# Editing a minibinder against a PIN domain protein

The target is a PIN domain-containing protein from the PVC group of bacteria, and the sequence may cover just one of its domains: MRYFIDTSSLFKKYIDEHGSDEFGELVSKASEIAVSPIAWIEMNAAIAKALRRKLLTSENAQRLQSEMRRDFSFFSVLAWNENLENKTVEIIFQHALKTMDAIQLASGFLSDSGIFVTSDRQLYRAAKKTLRHVRFV

The starting design is a 72-residue minibinder with three helices: MTEEEGVELVKKLVKTLNLEELLAARATAGAKLKELRANGAPKAEKEDQFMIFNAAHVAVSKMRRKIHRENQ

Here is the predicted structure of the unmutated complex.
Amino acid sequence: MRYFIDTSSLFKKYIDEHGSDEFGELVSKASEIAVSPIAWIEMNAAIAKALRRKLLTSENAQRLQSEMRRDFSFFSVLAWNENLENKTVEIIFQHALKTMDAIQLASGFLSDSGIFVTSDRQLYRAAKKTLRHVRFV
Amino acid sequence: MTEEEGVELVKKLVKTLNLEELLAARATAGAKLKELRANGAPKAEKEDQFMIFNAAHVAVSKMRRKIHRENQ
Repeated sequence: MRYFIDTSSLFKKYIDEHGSDEFGELVSKASEIAVSPIAWIEMNAAIAKALRRKLLTSENAQRLQSEMRRDFSFFSVLAWNENLENKTVEIIFQHALKTMDAIQLASGFLSDSGIFVTSDRQLYRAAKKTLRHVRFV
Repeated sequence: MTEEEGVELVKKLVKTLNLEELLAARATAGAKLKELRANGAPKAEKEDQFMIFNAAHVAVSKMRRKIHRENQ
């Protein structure tokens, strides 16, 4: 089954935080992982934030970036195209979501994934109204 | 390969291999997956190999967290 993974959940793979073990078990069931076209950028924004908060050393951040680059080579990254733009705009008018979260939900919808995985409560609520199967971790 | 088999493979890998062995297993599984994709292998074969790669990858992550927690 294809799993679409929102950045908030994907980050749990790399940082030991609440839900990381649950996320690991969940993702081990996937036969394909799909992510949004902005996932690489959002993951690096999260790393930069963790660096500023001193939750990561520079050495550990570099190791995580290398692991993420490897992982992304195995993921199905959704294309940024007119379909994604149009769906994202539609979602923006339907839900009170930040723009990046709307892109995540639109990407999840267009990926035709069996499940949408997120750790963001607001995105989870919007996703449940939009998609058939949604998992909060 | 089923979802339950994927979960059980992670457990087996963590139970039986150390970090160095897990890293090697991940590298081997990843190389095989890239080969299958490049050669246009059947979808089911690529999906099964992805699950093998992903199980090794999850096992590496679990072992790294275990080691990190023990060093805190």

The site on the target has a hydrophobic patch at Ile33, Phe74 and Phe75, bordered by the charged Arg63, Glu67, Arg70 and Asp71. It also takes in a helix running from Ser20 to Lys29, along with the nearby Lys13 and Asp16. The binder lays its third helix across this surface, while its second helix approaches the target's Phe74 and its first approaches the target's Lys29.

All the structures and outcomes here are computed, and none has been measured in an experiment. Each variant is built on the best design so far and compared with it.

## Variant 1

Arg64→Asp with Arg69→Asn is predicted to diminish binding. Both positions lie on the binder's third helix. Arg64 forms a salt bridge with the target's Glu67 despite the like charge of Arg63 nearby, and Asp64 switches partners to that arginine. Asn69, however, finds nothing to replace Arg69's salt bridges to the target's Asp16 and Asp21. That loss is a plausible cause, though either edit could contribute. The starting design stays.

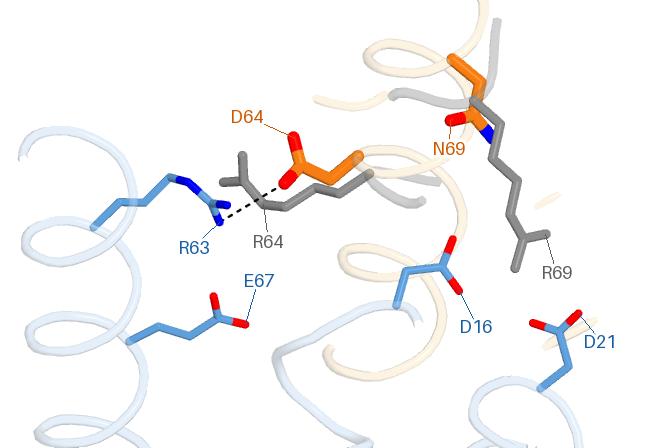
Arg64→Asp and Arg69→Asn near the target's Asp16, Asp21, Arg63 and Glu67, with old side chains in gray, new ones in orange and target residues in blue. In every panel, a dashed line is a polar contact in that particular model; the text goes by what most predictions agree on, which may be fewer bonds.

## Variant 2

Glu3→Tyr is computed to be strongly unfavorable. On the first helix, Glu3 rests against the target's Lys29. With tyrosine there, the binder has no reliably predicted placement, so there are no new contacts to interpret. The bulky ring may fit this edge of the site poorly, and the edit is dropped.

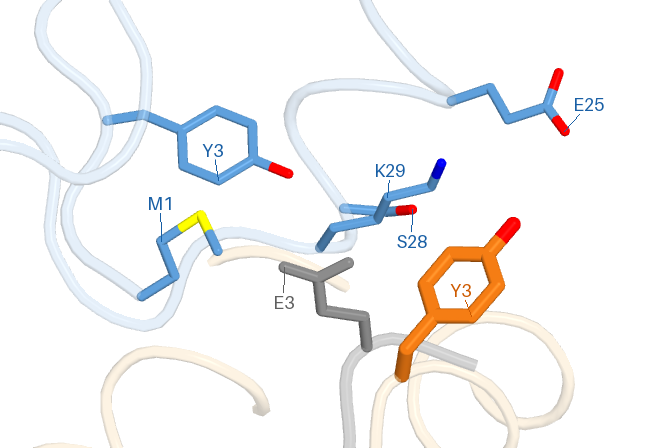
Glu3→Tyr with the target's Met1, Tyr3, Glu25, Ser28 and Lys29.

## Variant 3

With Glu47→Ala and Arg65→Ile, the modelled interface is essentially unchanged. Ala47, early in the third helix, removes a negative charge beside the target's Glu32 but only grazes Ser31. Ile65 still touches the target's Asp16, while giving up the arginine's contact with Ser20 and salt bridge to Asp21. Relief and loss may cancel, or both may be minor. Neither edit is kept.

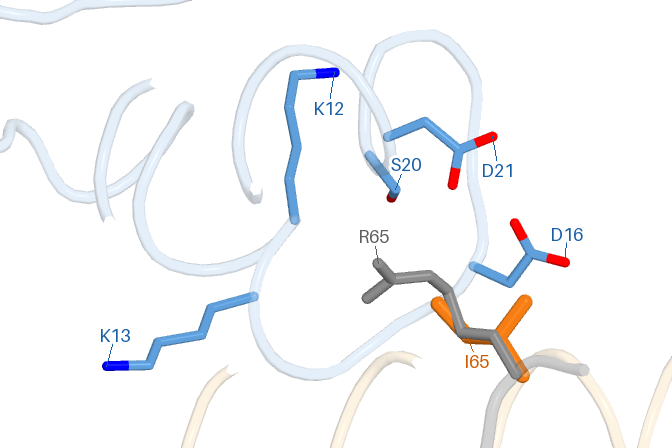
Arg65→Ile with the target's Lys12, Lys13, Asp16, Ser20 and Asp21.

## Variant 4

Glu3→Pro together with Gly30→Ile is predicted to boost binding. Pro3 keeps the contact with the target's Lys29, and proline is generally comfortable in the first turn of a helix. On the second helix, Gly30 hardly reaches the target's Phe74, whereas Ile30 packs against both Phe74 and Arg70.

Elsewhere, the binder's Phe50 gains contact with the target's Phe75, its His57 lets go of the target's Asp71, and its Arg65 takes over the Asp16 salt bridge from Arg69. The credit cannot be divided between the edits, and both enter the best design so far.

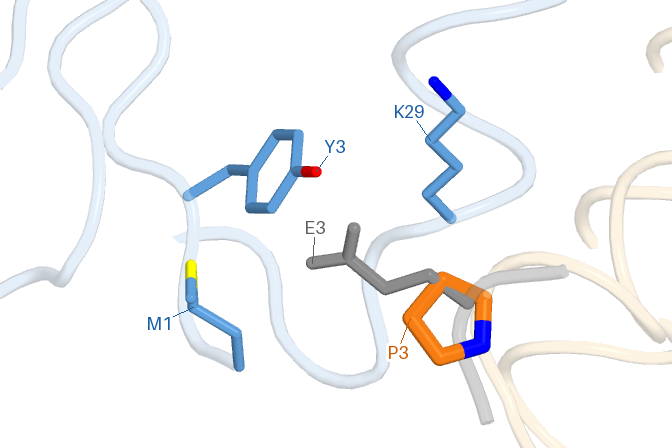
Glu3→Pro with the target's Met1, Tyr3 and Lys29.

## Variant 5

Under Phe53→Glu and Arg65→Met, the modelled interface deteriorates sharply, and the binder's position becomes uncertain. Phe53, in the middle of the third helix, had packed against the target's Asp71 and Phe74. Glutamate would put a negative charge beside an acid and a greasy ring, a likely mismatch. Methionine also cannot make Arg65's salt bridges to the target's Asp16 and Asp21, but isoleucine's showing there in variant 3 makes Glu53 the likelier cause. Both are discarded.

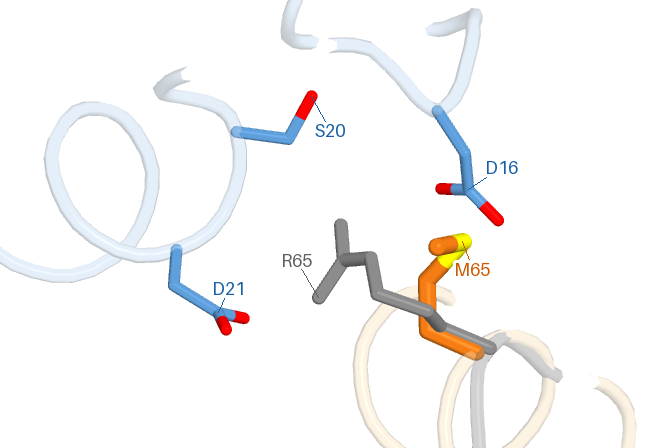
Arg65→Met, laid onto the earlier design's pose, with the target's Asp16, Ser20 and Asp21.

## Variant 6

His57→Ser makes the modelled interaction much stronger. The histidine, on the third helix, lies against the target's Lys13 and hydrogen-bonds to its backbone. Serine hydrogen-bonds to both Lys13 and Asp71, linking two target helices.

Around it, the binder's Ser61 gains a hydrogen bond to the Lys13 backbone, and its Arg26 moves from a salt bridge with the target's Glu67 to one with Asp71, although Arg65 loses its bridge to the target's Asp16. A small hydroxyl side chain probably lets the helix settle more snugly than the ring did. Ser57 is carried forward.

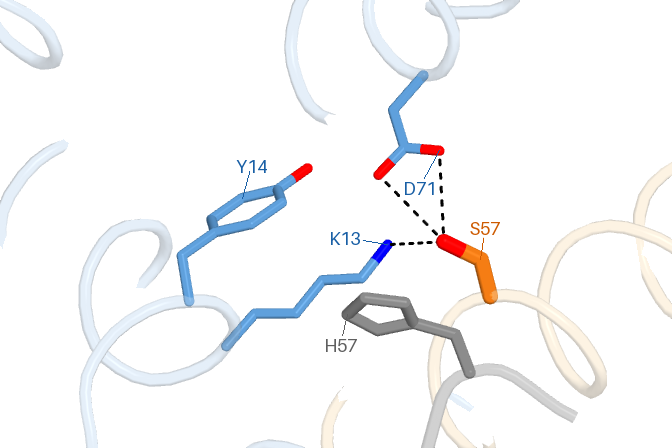
His57→Ser with the target's Lys13, Tyr14 and Asp71.

## Variant 7

Ile30→Leu plus Arg64→Ala is predicted to diminish binding greatly. Leucine touches the target's Arg70 and Phe74, as isoleucine did. Alanine is too short to keep Arg64's salt bridge to the target's Glu67 or its packing on Arg63. The binder's Arg26 swings back to Glu67, its Phe53 leaves the target's Asp71, and its Arg69 loses the target's Asp21. The stripped side chain at 64 is the more visible loss, but leucine's different shape could matter too. The pair is set aside.

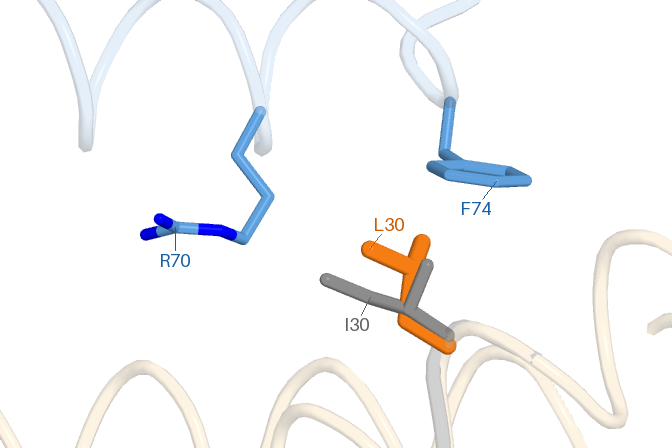
Ile30→Leu with the target's Arg70 and Phe74.

## Variant 8

Arg26→Val and Ile30→Gly are computed to be favorable together. Both shrink side chains on the second helix. Arg26 had a hydrogen bond to the backbone of the target's Glu67 and a salt bridge to Asp71, while Val26 simply packs against Arg70. Gly30 again only brushes the target's Phe74.

The lost contacts do not explain a gain, though removing a long, positive side chain from near the target's Arg70 may help. Isoleucine at 30 is evidently dispensable in this setting. The best design so far now has Pro3, Val26 and Ser57, with the original Gly30 restored.

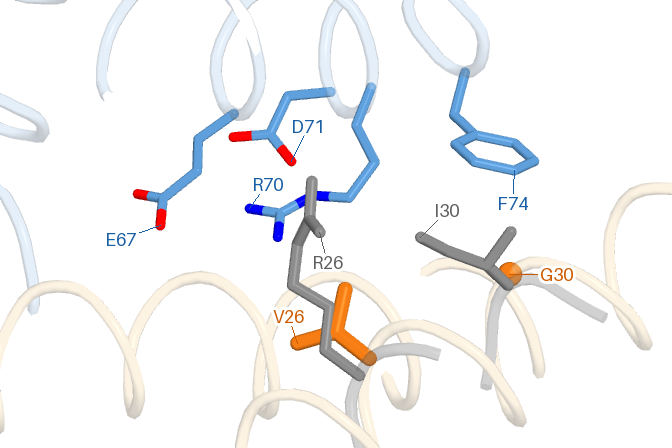
Arg26→Val and Ile30→Gly with the target's Glu67, Arg70, Asp71 and Phe74.

## Variant 9

Arg37→Val with Glu47→Arg leaves predicted binding about where it was. From the second helix, Arg37 packs on the target's Phe74 and hydrogen-bonds to its backbone, and valine does neither. Arg47 keeps touching the target's Ser31 and ends the like-charge pairing with Glu32, but forms no salt bridge. The binder's Lys43 also comes near the similarly charged Arg2 of the target. Arg37's contacts appear expendable in this combination, which is not adopted.

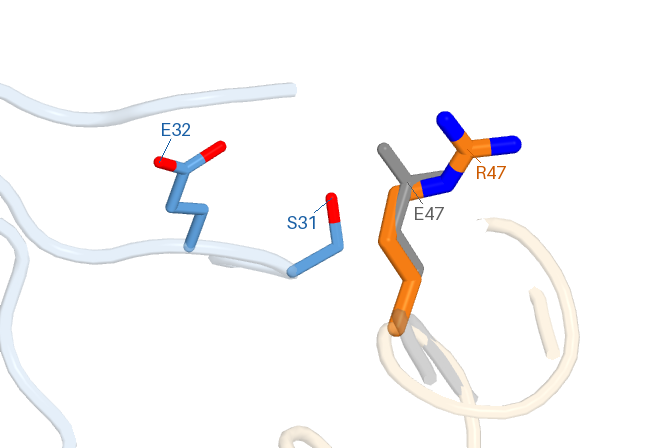
Glu47→Arg with the target's Ser31 and Glu32.

## Variant 10

After Phe50→His and Arg64→Glu, the modelled interaction is far weaker. Phe50, on the third helix, nestles among the target's Ser31, Glu32, Ile33, Phe74 and Phe75. The smaller, more polar histidine adds a hydrogen bond to the Ser31 backbone but loses the hydrophobic Ile33 and Phe75. Meanwhile, Glu64 turns the salt bridge with the target's Glu67 into a meeting of like charges. Either change could account for the drop, and neither is retained.

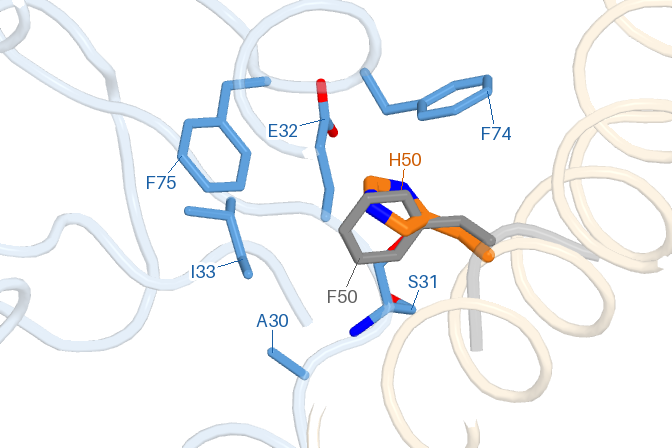
Phe50→His with the target's Ala30, Ser31, Glu32, Ile33, Phe74 and Phe75.

## Variant 11

Leu33→Ile and Phe53→Trp are computed to be roughly neutral. The binder's Ile33, on the second helix, packs against the target's Phe74 just as leucine did. The larger Trp53 keeps the target's Asp71 and Phe74 and extends to Phe75. The binder's Arg37 gains a hydrogen bond to the target's Ser73 backbone, while Ser57 loses its bond to Asp71. There seems to be room for a bigger ring but no net reward, so Leu33 and Phe53 stay.

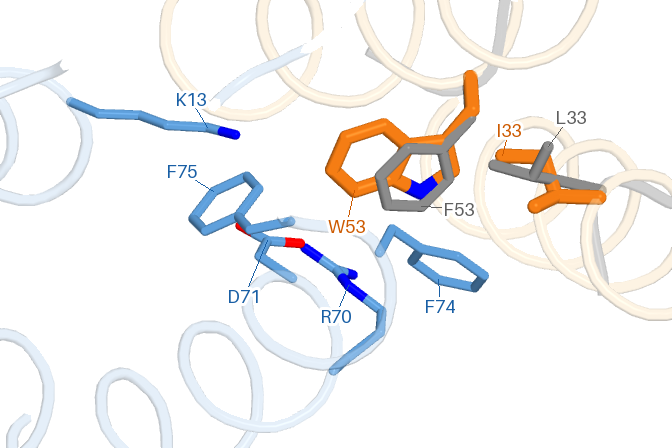
Leu33→Ile and Phe53→Trp with the target's Lys13, Arg70, Asp71, Phe74 and Phe75.

## Variant 12

Phe53→Tyr makes no appreciable difference to the modelled interface. The ring still packs on the target's Asp71 and Phe74, now touches Arg70, and uses its hydroxyl to hydrogen-bond with Arg70 and Asp71. Such bonds may only repay the cost of taking those groups away from water. Phenylalanine remains.

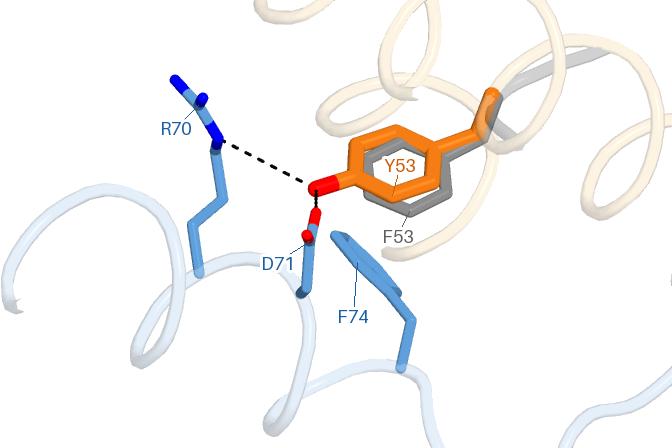
Phe53→Tyr with the target's Arg70, Asp71 and Phe74.

## Variant 13

With Glu47→His, the modelled interaction holds steady. Histidine preserves the contact with the target's Ser31 and removes the negative charge near Glu32. Since this edit comes alone, it suggests that the repulsion costs little, in keeping with the alanine and arginine variants here. Glu47 stays.

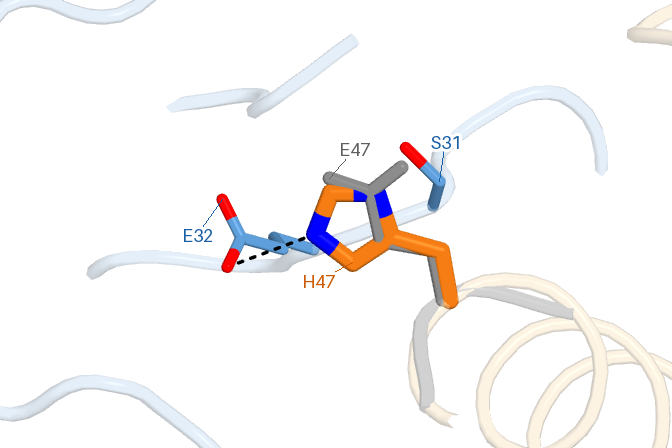
Glu47→His with the target's Ser31 and Glu32.

## Variant 14

Val7→Ser is predicted to have little effect on binding. On the first helix, valine packs against the target's Glu25 and Lys29. Serine keeps the Lys29 contact and hydrogen-bonds to Glu25 instead. This looks like an even trade at a polar edge of the site, and it is not carried forward.

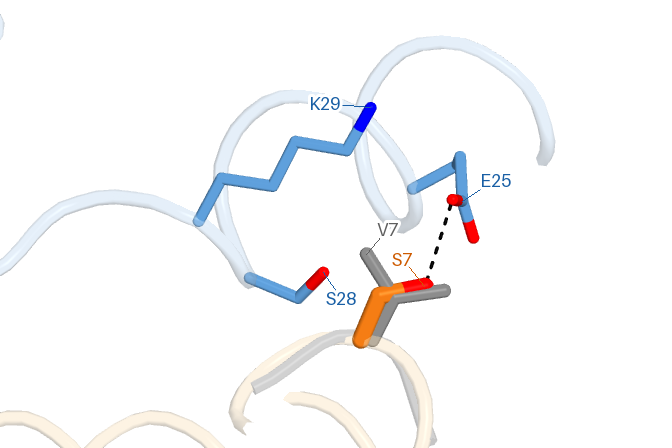
Val7→Ser with the target's Glu25, Ser28 and Lys29.

## Variant 15

Gly30→Leu and Arg64→Lys make the modelled interface deteriorate markedly. Leu30 adds packing on the target's Arg70 and Phe74, and Lys64 keeps the salt bridge to Glu67 while leaving Arg63. Along the third helix, however, Phe53 loses the target's Phe74, Ser57 its bond to the target's Asp71, and Ser61 its packing on the target's Lys13. Leucine may be nudging that helix out of place, although both variants containing it also alter position 64. The edits are dropped.

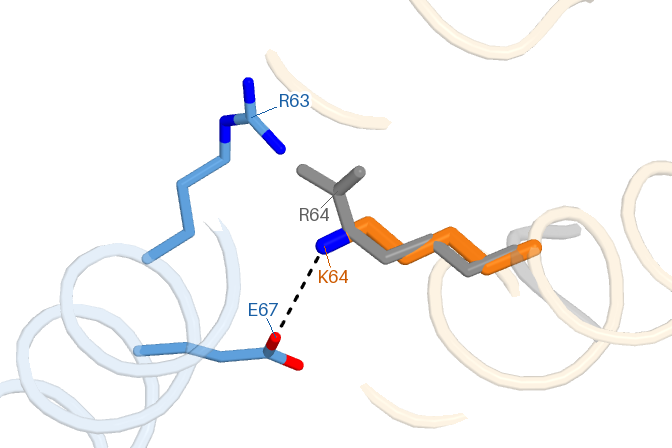
Arg64→Lys with the target's Arg63 and Glu67.

## Variant 16

The pairing of Pro3→Ile and Gly30→Asn is computed to be highly unfavorable. Ile3 touches the target's Lys29 as proline did, and Asn30 brings a polar amide against the target's Phe74. The binder's Val7 loses the target's Glu25 and its Met51 loses the target's Ala30, while Phe53 gains Arg70. These modest shifts do not readily explain so large a drop or show which edit causes it. Pro3 and Gly30 remain.

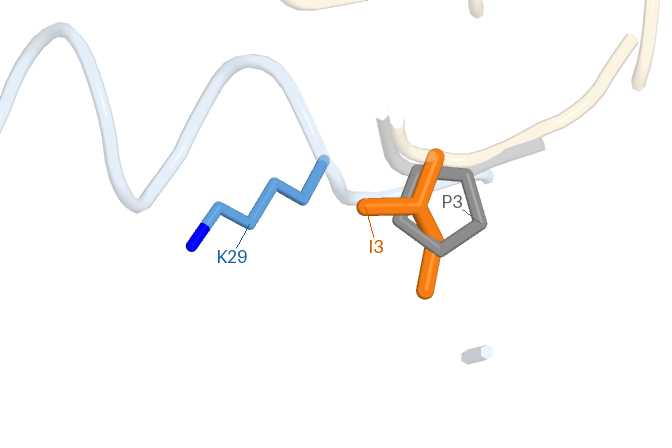
Pro3→Ile with the target's Lys29.

## Variant 17

Gly30→Glu with Phe53→Tyr neither boosts nor diminishes predicted binding noticeably. Glu30 packs on the target's Arg70 and Phe74, without a salt bridge. Tyr53 touches those residues too and hydrogen-bonds to the target's Asp71. Because tyrosine alone was also neutral, glutamate seems tolerated at 30, so neither size nor polarity alone accounts for the results at this position. The best design so far is unchanged.

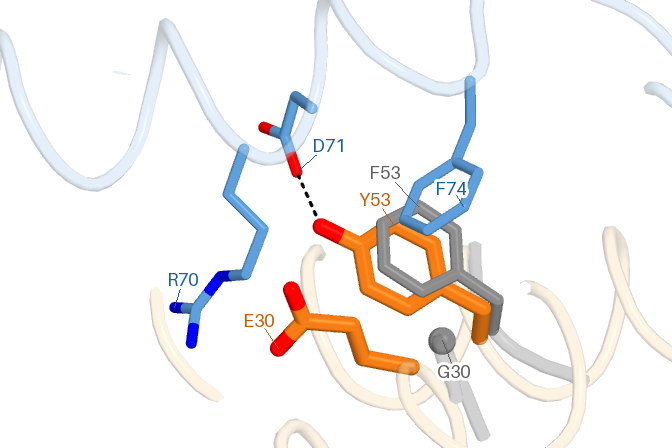
Gly30→Glu and Phe53→Tyr with the target's Arg70, Asp71 and Phe74.

## Variant 18

Following Phe53→Leu and Arg65→Leu, the modelled interaction is about as strong as before. Leu53 keeps the target's Phe74 but not Asp71, which suggests that a hydrophobic side chain suffices without a ring. Leu65 trades the target's Ser20 and the Asp21 salt bridge for packing on Ile15, still touching Asp16. The binder's Ser61 also loses its hydrogen bond to the target's Lys13 backbone. Neither leucine is kept.

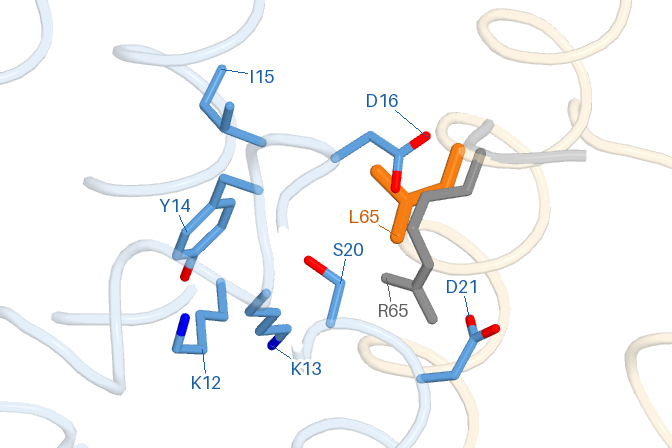
Arg65→Leu with the target's Lys12, Lys13, Tyr14, Ile15, Asp16, Ser20 and Asp21.

## Variant 19

Pro3→Glu and Arg64→Lys leave the modelled interface much the same. The binder's Glu3 packs on the target's Lys29 and hydrogen-bonds to the target's Tyr3. Lys64 again holds the salt bridge to the target's Glu67 without touching Arg63. Lysine is thus tolerated here, which points toward Leu30 as the trouble in variant 15, and proline at 3 does not appear essential. This pair is not adopted.

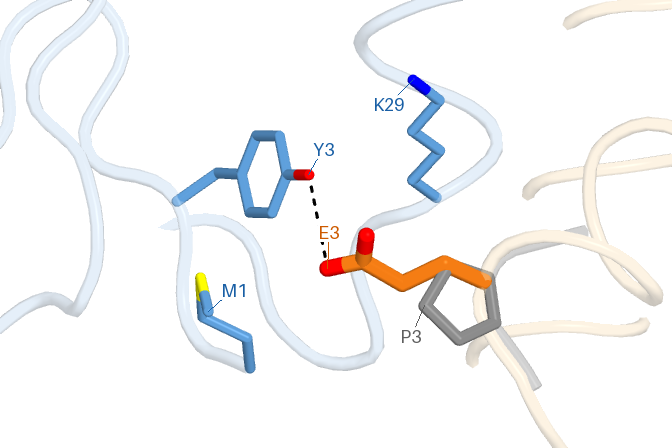
Pro3→Glu with the target's Met1, Tyr3 and Lys29.

## The best design

The best design overall is variant 8, which differs from the start by Glu3→Pro, Arg26→Val and His57→Ser. It has a confidently modelled interface and is predicted to bind far better than the starting design.

Its sequence is: MTPEEGVELVKKLVKTLNLEELLAAVATAGAKLKELRANGAPKAEKEDQFMIFNAASVAVSKMRRKIHRENQ

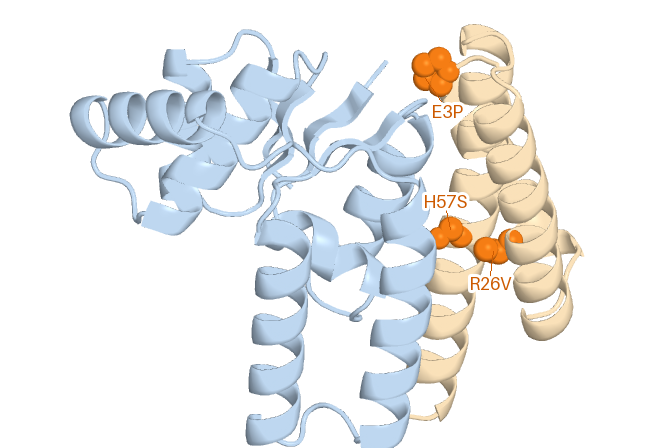
The whole final complex, with the target in pale blue, the binder in pale orange and the side chains that differ from the start as orange spheres.

## What the predictions favor

The predictions favor hydrophobic side chains around the target's Phe74. The binder's Phe50 reaches into the Ile33, Phe74 and Phe75 patch, supported by Leu33 and by position 53, where phenylalanine, tyrosine, tryptophan and leucine all serve. Histidine at 50 and glutamate at 53 look risky, though each was tried only alongside another edit.

The clearest single gain comes from a small hydrogen-bonding residue at 57, where serine links the target's Lys13 with Arg70 and Asp71 in the final model. Facing the target's Arg70 and Phe74, the preferred pairing is a compact Val26 with Gly30. Leucine and asparagine at 30 appear only in much weaker predicted complexes.

Late in the third helix, the models favor a positive charge at 64 for the target's Glu67, since every variant without one fared worse, always with a second edit present. Arg69 is also worth keeping for the target's Asp16 and Asp21, whereas 65 can take isoleucine or leucine. At the edges, positions 7 and 47 accept the changes tried, while position 3 suits proline or glutamate and is best kept free of tyrosine.